# Side-chain edits in a minibinder against an RNA 2',3'-cyclic phosphodiesterase

The target was an RNA 2',3'-cyclic phosphodiesterase from Methanosarcinales, possibly a single domain of the protein. Its site consisted of a face of β-strands bordered by loops rich in charged residues. All structures and binding effects described here were computed estimates that only experiment could confirm.

Target sequence: MRIFIAVDLPDQVRERIAEIAANFDRSGVKLVKPELVHVTMKFLGEVEERVLKEICTALSGVASQPFKAQIGGVGAFPKPSYIRVIWLGASGSFDLLHSEVDRILGSFGFAPDDDFVAHATIARVKRVSRETRIELGVEVSKLAETMLGEFTVDSLSVKSSTLTPEGPIYKTVCEIPLKGTERYDR

Starting binder, 94 residues: GSEEAKNLLKKLKPFIFDGDSEEAKEEIIDSLKGYGVEIDFEYVEHLSFSVISLLRKGKEEKVLKSLDLEELVKIFYFFFADDYDDDYDDYEDQ

Here is the predicted structure of the unmutated complex.
Amino acid sequence: MRIFIAVDLPDQVRERIAEIAANFDRSGVKLVKPELVHVTMKFLGEVEERVLKEICTALSGVASQPFKAQIGGVGAFPKPSYIRVIWLGASGSFDLLHSEVDRILGSFGFAPDDDFVAHATIARVKRVSRETRIELGVEVSKLAETMLGEFTVDSLSVKSSTLTPEGPIYKTVCEIPLKGTERYDR
Amino acid sequence: GSEEAKNLLKKLKPFIFDGDSEEAKEEIIDSLKGYGVEIDFEYVEHLSFSVISLLRKGKEEKVLKSLDLEELVKIFYFFFADDYDDDYDDYEDQ
């Protein structure tokens, strides 16, 4: 099974994503369905089903507490003059959460990511004209400072992905709540 | 990393740093000829963010230690190959 670890986005943020993504609706641009937009923590690739149960159990040991995050800032990848991916910035304690996921999954033989970059992909650019690619760059620049909202990250999702002609289908294998250490002064 | 992986990465750098992008693109496309490539776009996309970030920090040797030739070829197909016109629809027809 094709497996990745992700943070899901709340409906309020997903509604804003749909509004922002409409600016990039062009022939040759594949918009990511708002319900599929997420922040990837780690890709595992092909994973045997018996190992998935062990992974879900191990990830329950994540010590990270829930944290406030912000989604916003529209960017282009690999560069503004040649866009293949349009993405949103993700800020908050994602680096710390990612480091714990890396550490836990290291015991399963998954190599750590050397330079994690938290983001959420909202569109993929297929074949477009040079004029369309320039227009997409202008839209990215106009929206570079746009913030879509704050939310609390309070869980991790282990997801399977199946590719279809209509795009990927994700299924949640397990969901791990972020519990952290209880605070003395609650 | 192999000598081929070193050569591919050397071609990617001018594109990333806004050098001779069109010439670098053509060299990359020529280097991809003869490879049959199935691309997991979500995985390759995720991997590409890390690679580009490392290259912008001047850490090419870390990229070469982290990736094999096949992974680099997939990143280049994701960005540059003409048969990238084969989108999600083509995955199921092949």

The binder's third helix lay across target F43, F77, V85 and W87, while its fifth helix met the target loop holding P78 and Y82. Each step applied edits to the template, meaning the best design so far, and was judged against it.

## The third helix and its flanks

In step 1, the D18S/F49V/S50A/L54V variant was predicted to be a weaker binder than the template, and it had no reliable pose. On the third helix, F49 had rested against target F77, W87, V117 and H119, while L54 and, marginally, S50 had touched target D115. D18, in the first helix, had no stable contact. Valine probably covered the largely hydrophobic patch less well than phenylalanine, although the edits could not be separated.

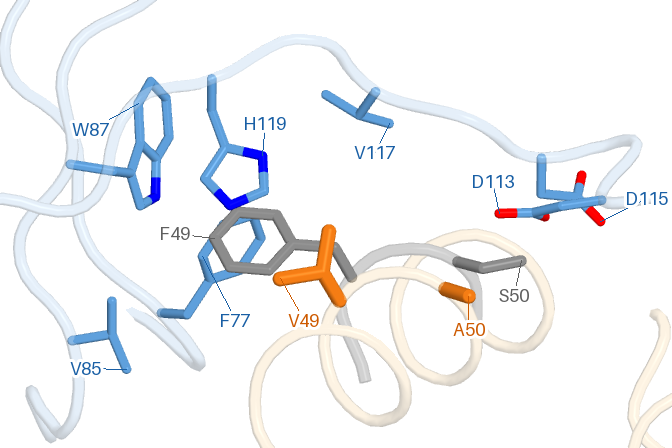
F49V and S50A near target F77, W87, D115 and H119, with old side chains in gray, new ones in orange and target residues in blue. Throughout, dashed lines are the polar contacts of just the one model drawn; the text counts only contacts that most of the models share.

In step 2, the K25P/E42Q/S53A/R56S variant's affinity in silico was on par with the template's. Binder Q42 gave up a salt bridge to target R2 and a hydrogen bond to Y170, but lay against target F4 and F43. Binder A53 still touched target D115 without serine's hydrogen bond, and the other edits removed only glancing contacts. New hydrogen bonds from binder D18 and S21 to target K79 may have offset the losses.

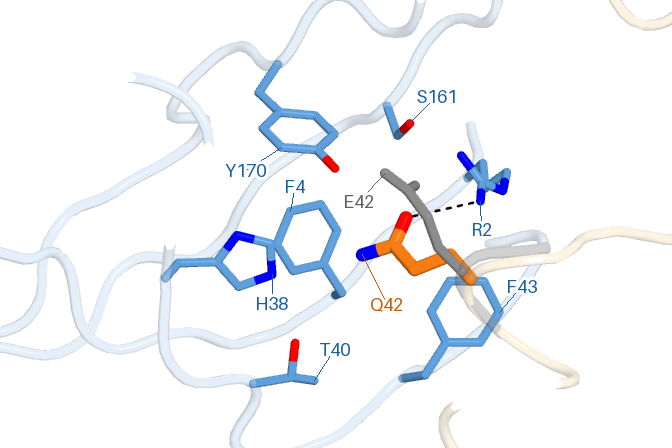
E42Q beside target R2, F4, F43 and Y170.

Introduced into the template in step 3, F15Y, I16M, F78L and Y84Q produced a predicted loss in binding, with the pose left uncertain. Binder F15, in the first helix, had contacted target P78, K79 and Y82. Binder F78, in the fifth, had packed against target V85 and made a backbone hydrogen bond with R84. The other edited residues had no lasting contacts, so the phenylalanines were the likelier sources of the loss.

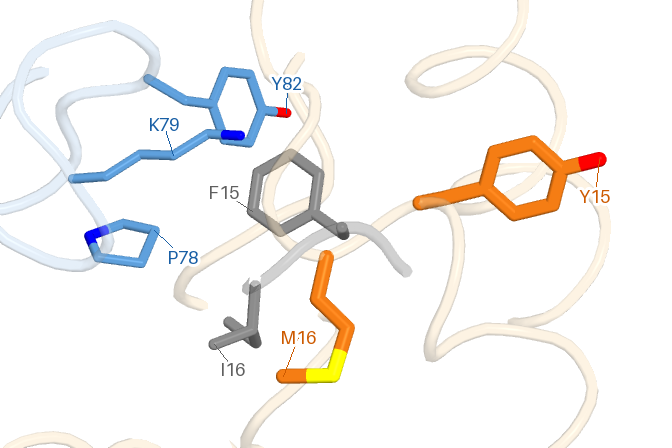
F15Y and I16M near target P78, K79 and Y82.

## The charged rim

In step 4, the F41E/D85E variant was modelled as a far stronger binder and became the template. In the third helix, binder F41 had made no steady contact, whereas E41 formed salt bridges with target R84 and K126. In the binder's tail, position 85 exchanged a salt bridge with target R127 for a backbone hydrogen bond, and nearby D82 and D83 gained contacts. An acid facing this basic rim was a plausible explanation, though F41E was not tested alone.

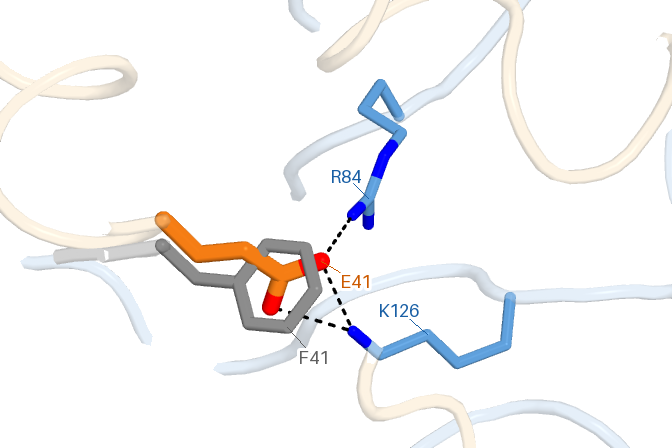
F41E with target R84 and K126.

In step 5, the computed affinity of the D40K/S53E variant declined sharply, and no dependable pose emerged. Binder D40, just before the third helix, had formed a salt bridge with target R2, and S53 had hydrogen-bonded to target D115. Each edit placed a charge opposite a like charge. Since alanine at 53 had been tolerated, repulsion seemed a better explanation than the missing serine hydroxyl.

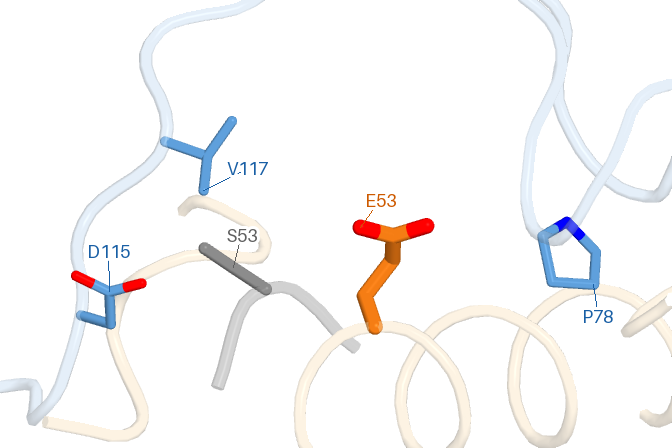
S53E, laid onto the earlier design's pose, near target P78, D115 and V117.

Applied in step 6, E41T, E42D, F49V and F79W produced a large loss in predicted binding. Binder T41 lacked the salt bridges to target R84 and K126, and the shorter D42 no longer reached target R2 or Y170. Binder V49 lost target V85 and W87, while W79, in the fifth helix, lost target F77 and R84. Ionic and hydrophobic contacts thinned together, so no single edit could be blamed.

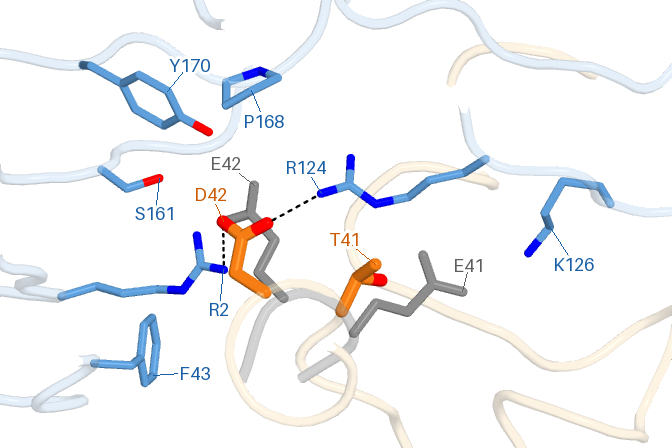
E42D and E41T among target R2, F43, R124, K126 and Y170.

In step 7, the I52V/L54S/D82E/D93F variant was predicted to bind about as well as the template, which was retained. Binder V52 still touched target F77, and S54 added a hydrogen bond to target D115. In the tail, E82 stayed against target K126, and position 93 remained unengaged. The largely preserved contacts were consistent with the result.

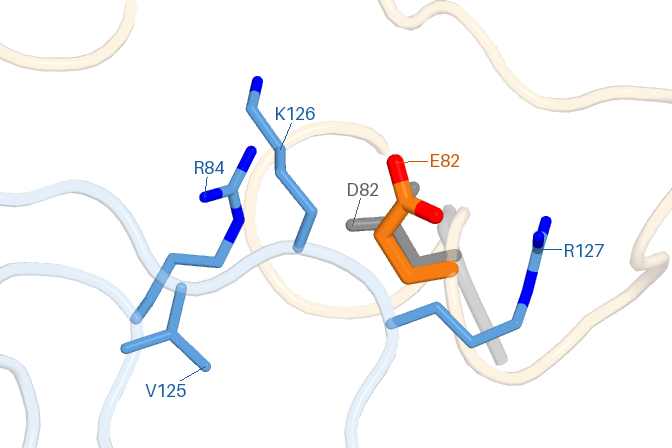
D82E near target R84, K126 and R127.

## The target strand at T40–F43 and neighbouring loops

In step 8, the Y43K/H46Y/L54S/E61D variant's modelled affinity improved, and all four edits were carried forward. In the third helix, binder H46 had only hydrogen-bonded to target D113. Y46 kept that bond, added another to the backbone of target M41, and packed along target T40 to F43 and F116, making use of both its ring and its hydroxyl. Binder K43 still lay against target F43, S54 hydrogen-bonded to target D115, and D61 made no contact. Tyrosine made the most visible change, but its contribution was not isolated.

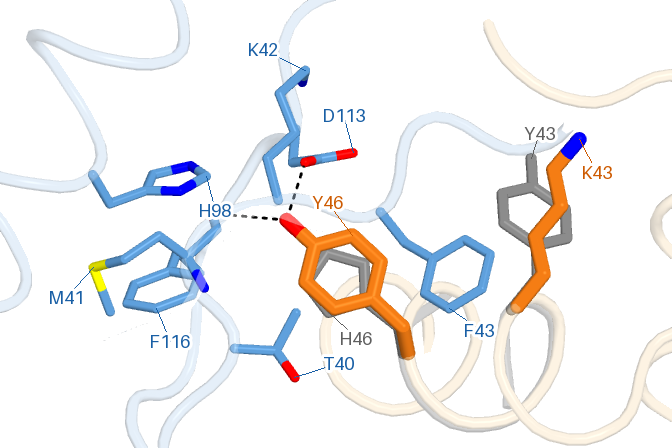
H46Y and Y43K beside target T40, M41, K42, F43, D113 and F116.

Added in step 9, E42M and Y46N produced a loss in computed binding. Binder M42 packed against target F4, F43 and Y170 but could not reproduce glutamate's salt bridge to R2 or its hydrogen bonds to S161 and Y170. The small N46 touched only target T40. Because an uncharged residue at 42 had been tolerated in step 2, losing the ring at 46 was perhaps the greater cost.

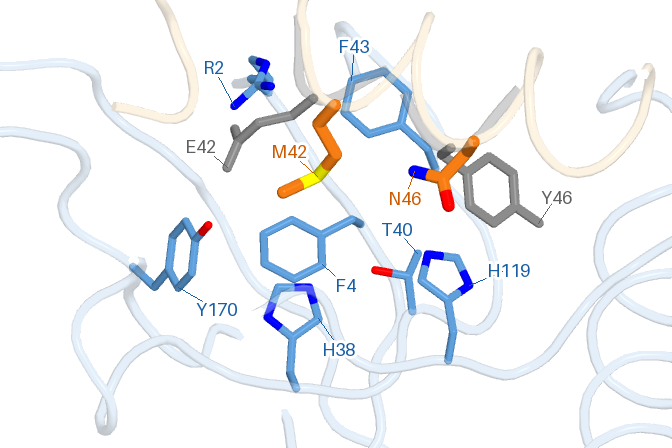
E42M and Y46N near target R2, F4, T40, F43 and Y170.

In step 10, the F15L/K59R variant was no different from the template in predicted binding and was not adopted. Binder L15 kept the backbone hydrogen bond to target K79 but lost the ring's packing against K79 and Y82. In the loop after the third helix, R59 preserved the salt bridge to target D115 and added one to D114. Either the changes offset each other or neither mattered much.

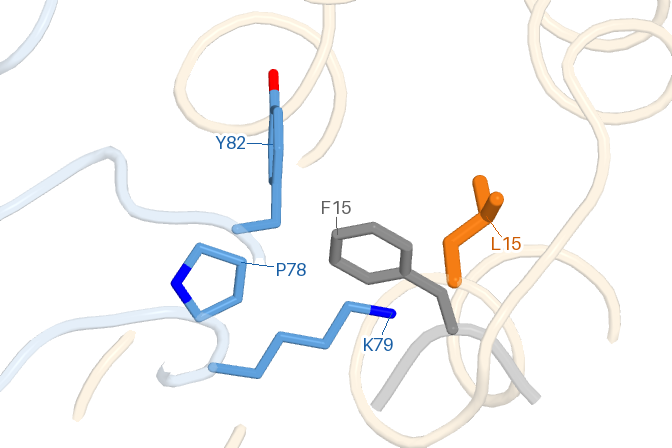
F15L next to target P78, K79 and Y82.

In step 11, the Y46M/F78M variant's affinity in silico fell far below the template's, and the binder could not be placed with confidence. Binder Y46 had lain along the target strand, and F78 against target R84 and V85. Flexible methionines probably replaced these flat rings poorly, and M46 also lacked a polar group suited to target D113.

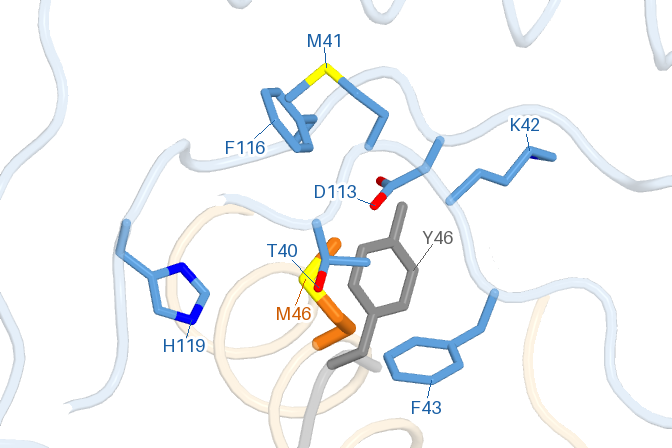
Y46M beside target T40, M41, F43, D113 and F116.

Introduced in step 12, E22K and K57Y produced a large predicted loss in binding. Binder E22, in the second helix, had formed a salt bridge with target R130, and K57, in the third, with target D115. Neither replacement held a stable contact, and binder R56 lost its hydrogen bond to the backbone of target P78. The result suggested that charge matching mattered on at least one of these flanks.

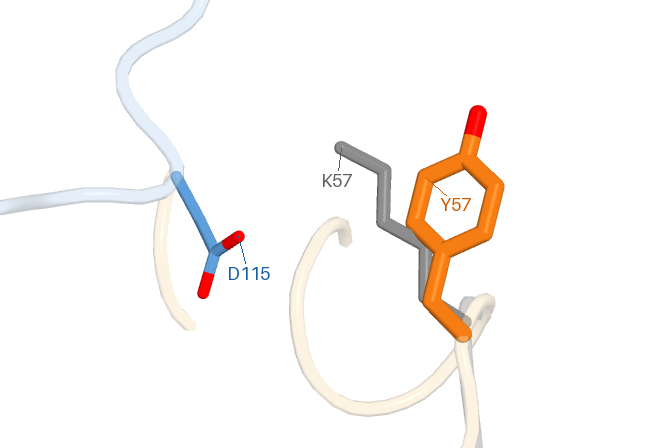
K57Y near target D115.

In step 13, the Y46Q/F80L variant was computed to be a far weaker binder, with no trustworthy pose. Glutamine could offer hydrogen bonds but not the broad surface that binder Y46 had presented to target T40 to F43. The other edit removed a fifth-helix ring that had packed against target Y82. Either change could have contributed.

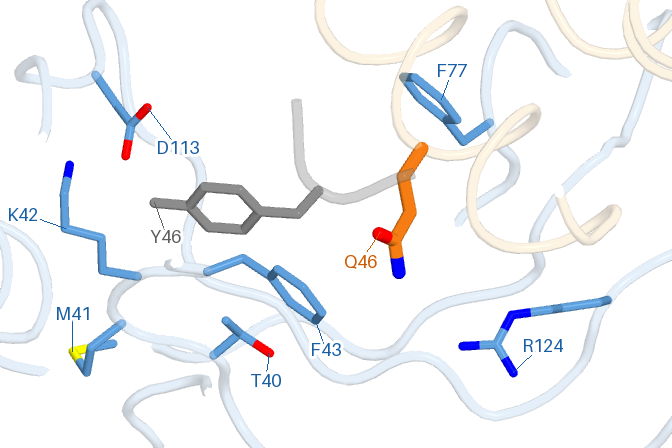
Y46Q, laid onto the earlier design's pose, near target T40, M41, F43 and D113.

## The surface around target F77 and Y82

In step 14, the F15Y/D83S variant's predicted affinity declined relative to the template's. Binder Y15 retained only the backbone hydrogen bond to target K79. In the tail, D83 had hydrogen-bonded to target Y82 and formed a salt bridge with R133, whereas S83 merely grazed target K126 and R127. Leucine at 15 had shed the same packing without evident cost, pointing tentatively to the lost acid, although both F15Y variants fared poorly.

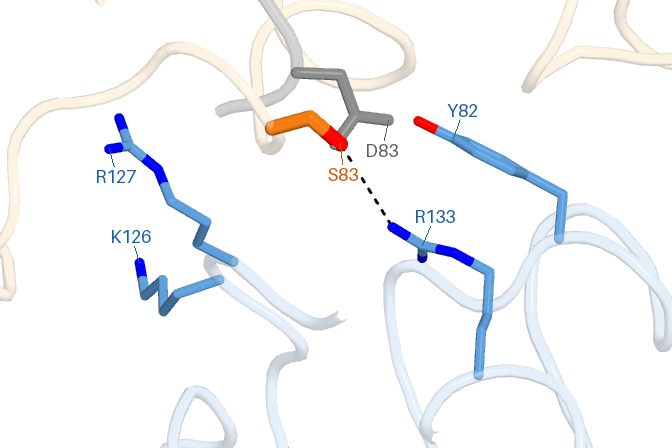
D83S among target Y82, K126, R127 and R133.

Made together in step 15, F49M and F78A produced a steep loss in modelled binding and left the pose unresolved. Binder F49 had covered target F77, V85, W87, V117 and H119, and F78 had met the same patch at V85. Every variant replacing either ring had done worse, suggesting that aromatic bulk suited this surface, though each had carried other edits.

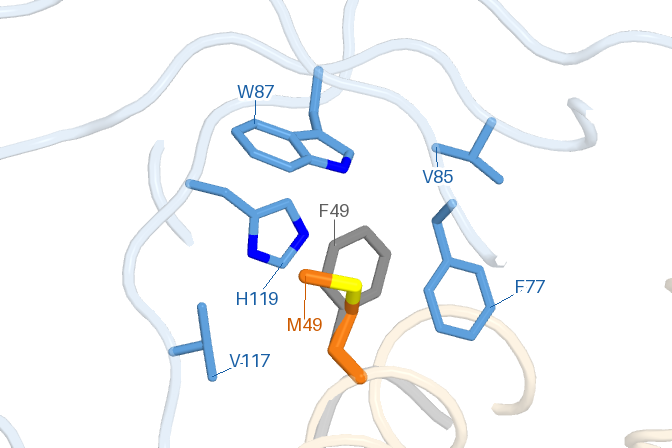
F49M with target F77, V85, W87, V117 and H119.

In step 16, the S21V/F79I variant was predicted to be a stronger binder and became the template. In the second helix, V21 traded serine's hydrogen bond to target K79 for packing against target Y82. Its neighbour E22 also gained contact with target Y82 and a salt bridge to R133. Binder I79 kept the contacts with target F77 and P78, while binder F15 and F80 stopped packing on Y82. Compact, branched side chains may have let this edge settle more favorably, but the credit could not be divided.

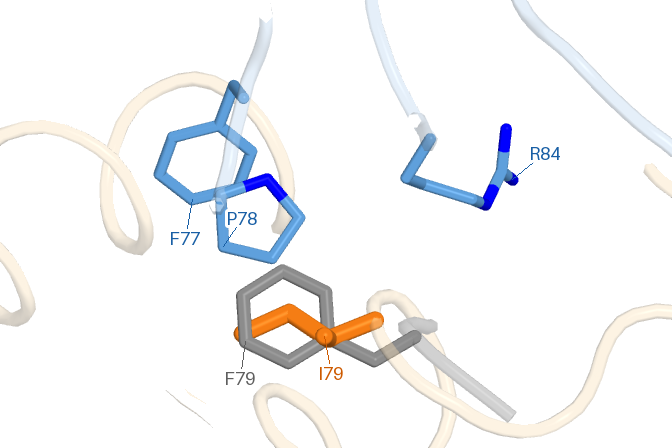
F79I beside target F77, P78 and R84.

## The central strand and the binder's tail

In step 17, the Y46H/D93S variant's computed affinity was level with the template's, so the template stood. Binder H46 packed against target T40, K42, F43 and F116 and hydrogen-bonded to D113, but lost M41. In the tail, S93 gave up a salt bridge to target R127. Histidine thus appeared to serve about as well as tyrosine here, cautioning against crediting step 8 to H46Y alone.

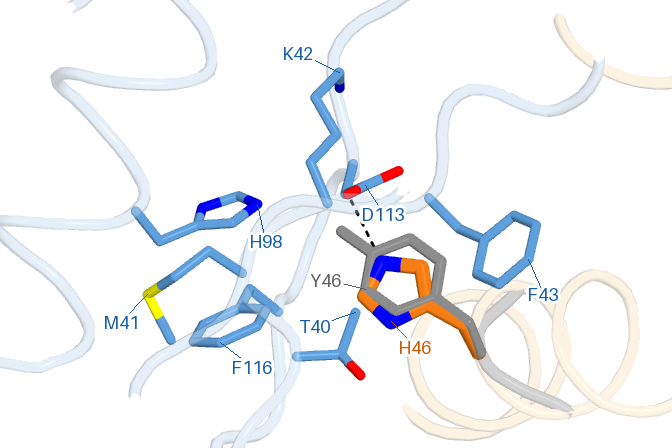
Y46H beside target T40, K42, F43, D113 and F116.

## What the target wanted from a binder

The best design came from step 16 and carried S21V, F41E, Y43K, H46Y, L54S, E61D, F79I and D85E. It had a confidently modelled interface and was predicted to bind far better than the starting design.

Final binder: GSEEAKNLLKKLKPFIFDGDVEEAKEEIIDSLKGYGVEIDEEKVEYLSFSVISSLRKGKEDKVLKSLDLEELVKIFYFIFADDYEDDYDDYEDQ

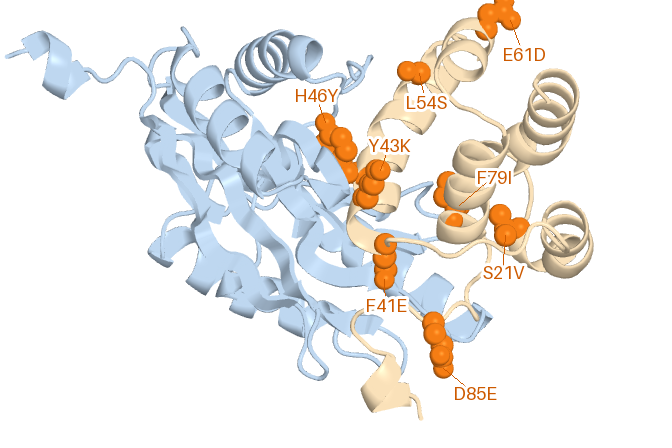
The final complex, with the target in pale blue, the binder in pale orange and side chains differing from the start as orange spheres.

Although every step combined edits, the predictions favored an aromatic centre: binder F49 over target F77, V85 and W87, binder F78 against target R84 and V85, and tyrosine or histidine at 46 between the target's T40–F43 strand and D113. Beside it, they favored compact hydrophobic residues at binder positions 21 and 79, facing target Y82 and F77, respectively.

Around this centre, they favored complementary charge. Acids at binder positions 22, 40, 41 and 83 lay toward the target's basic rim, including R2, R84, K126 and R133, while position 42 accepted glutamate or glutamine. The target's acidic D114–D115 loop suited basic residues at binder positions 57 and 59 and small neutral ones at 53 and 54. The changes to avoid, on these predictions, were non-aromatic residues at 46, 49 or 78, tyrosine at 15, tryptophan at 79, and any charge placed opposite its like on the rim.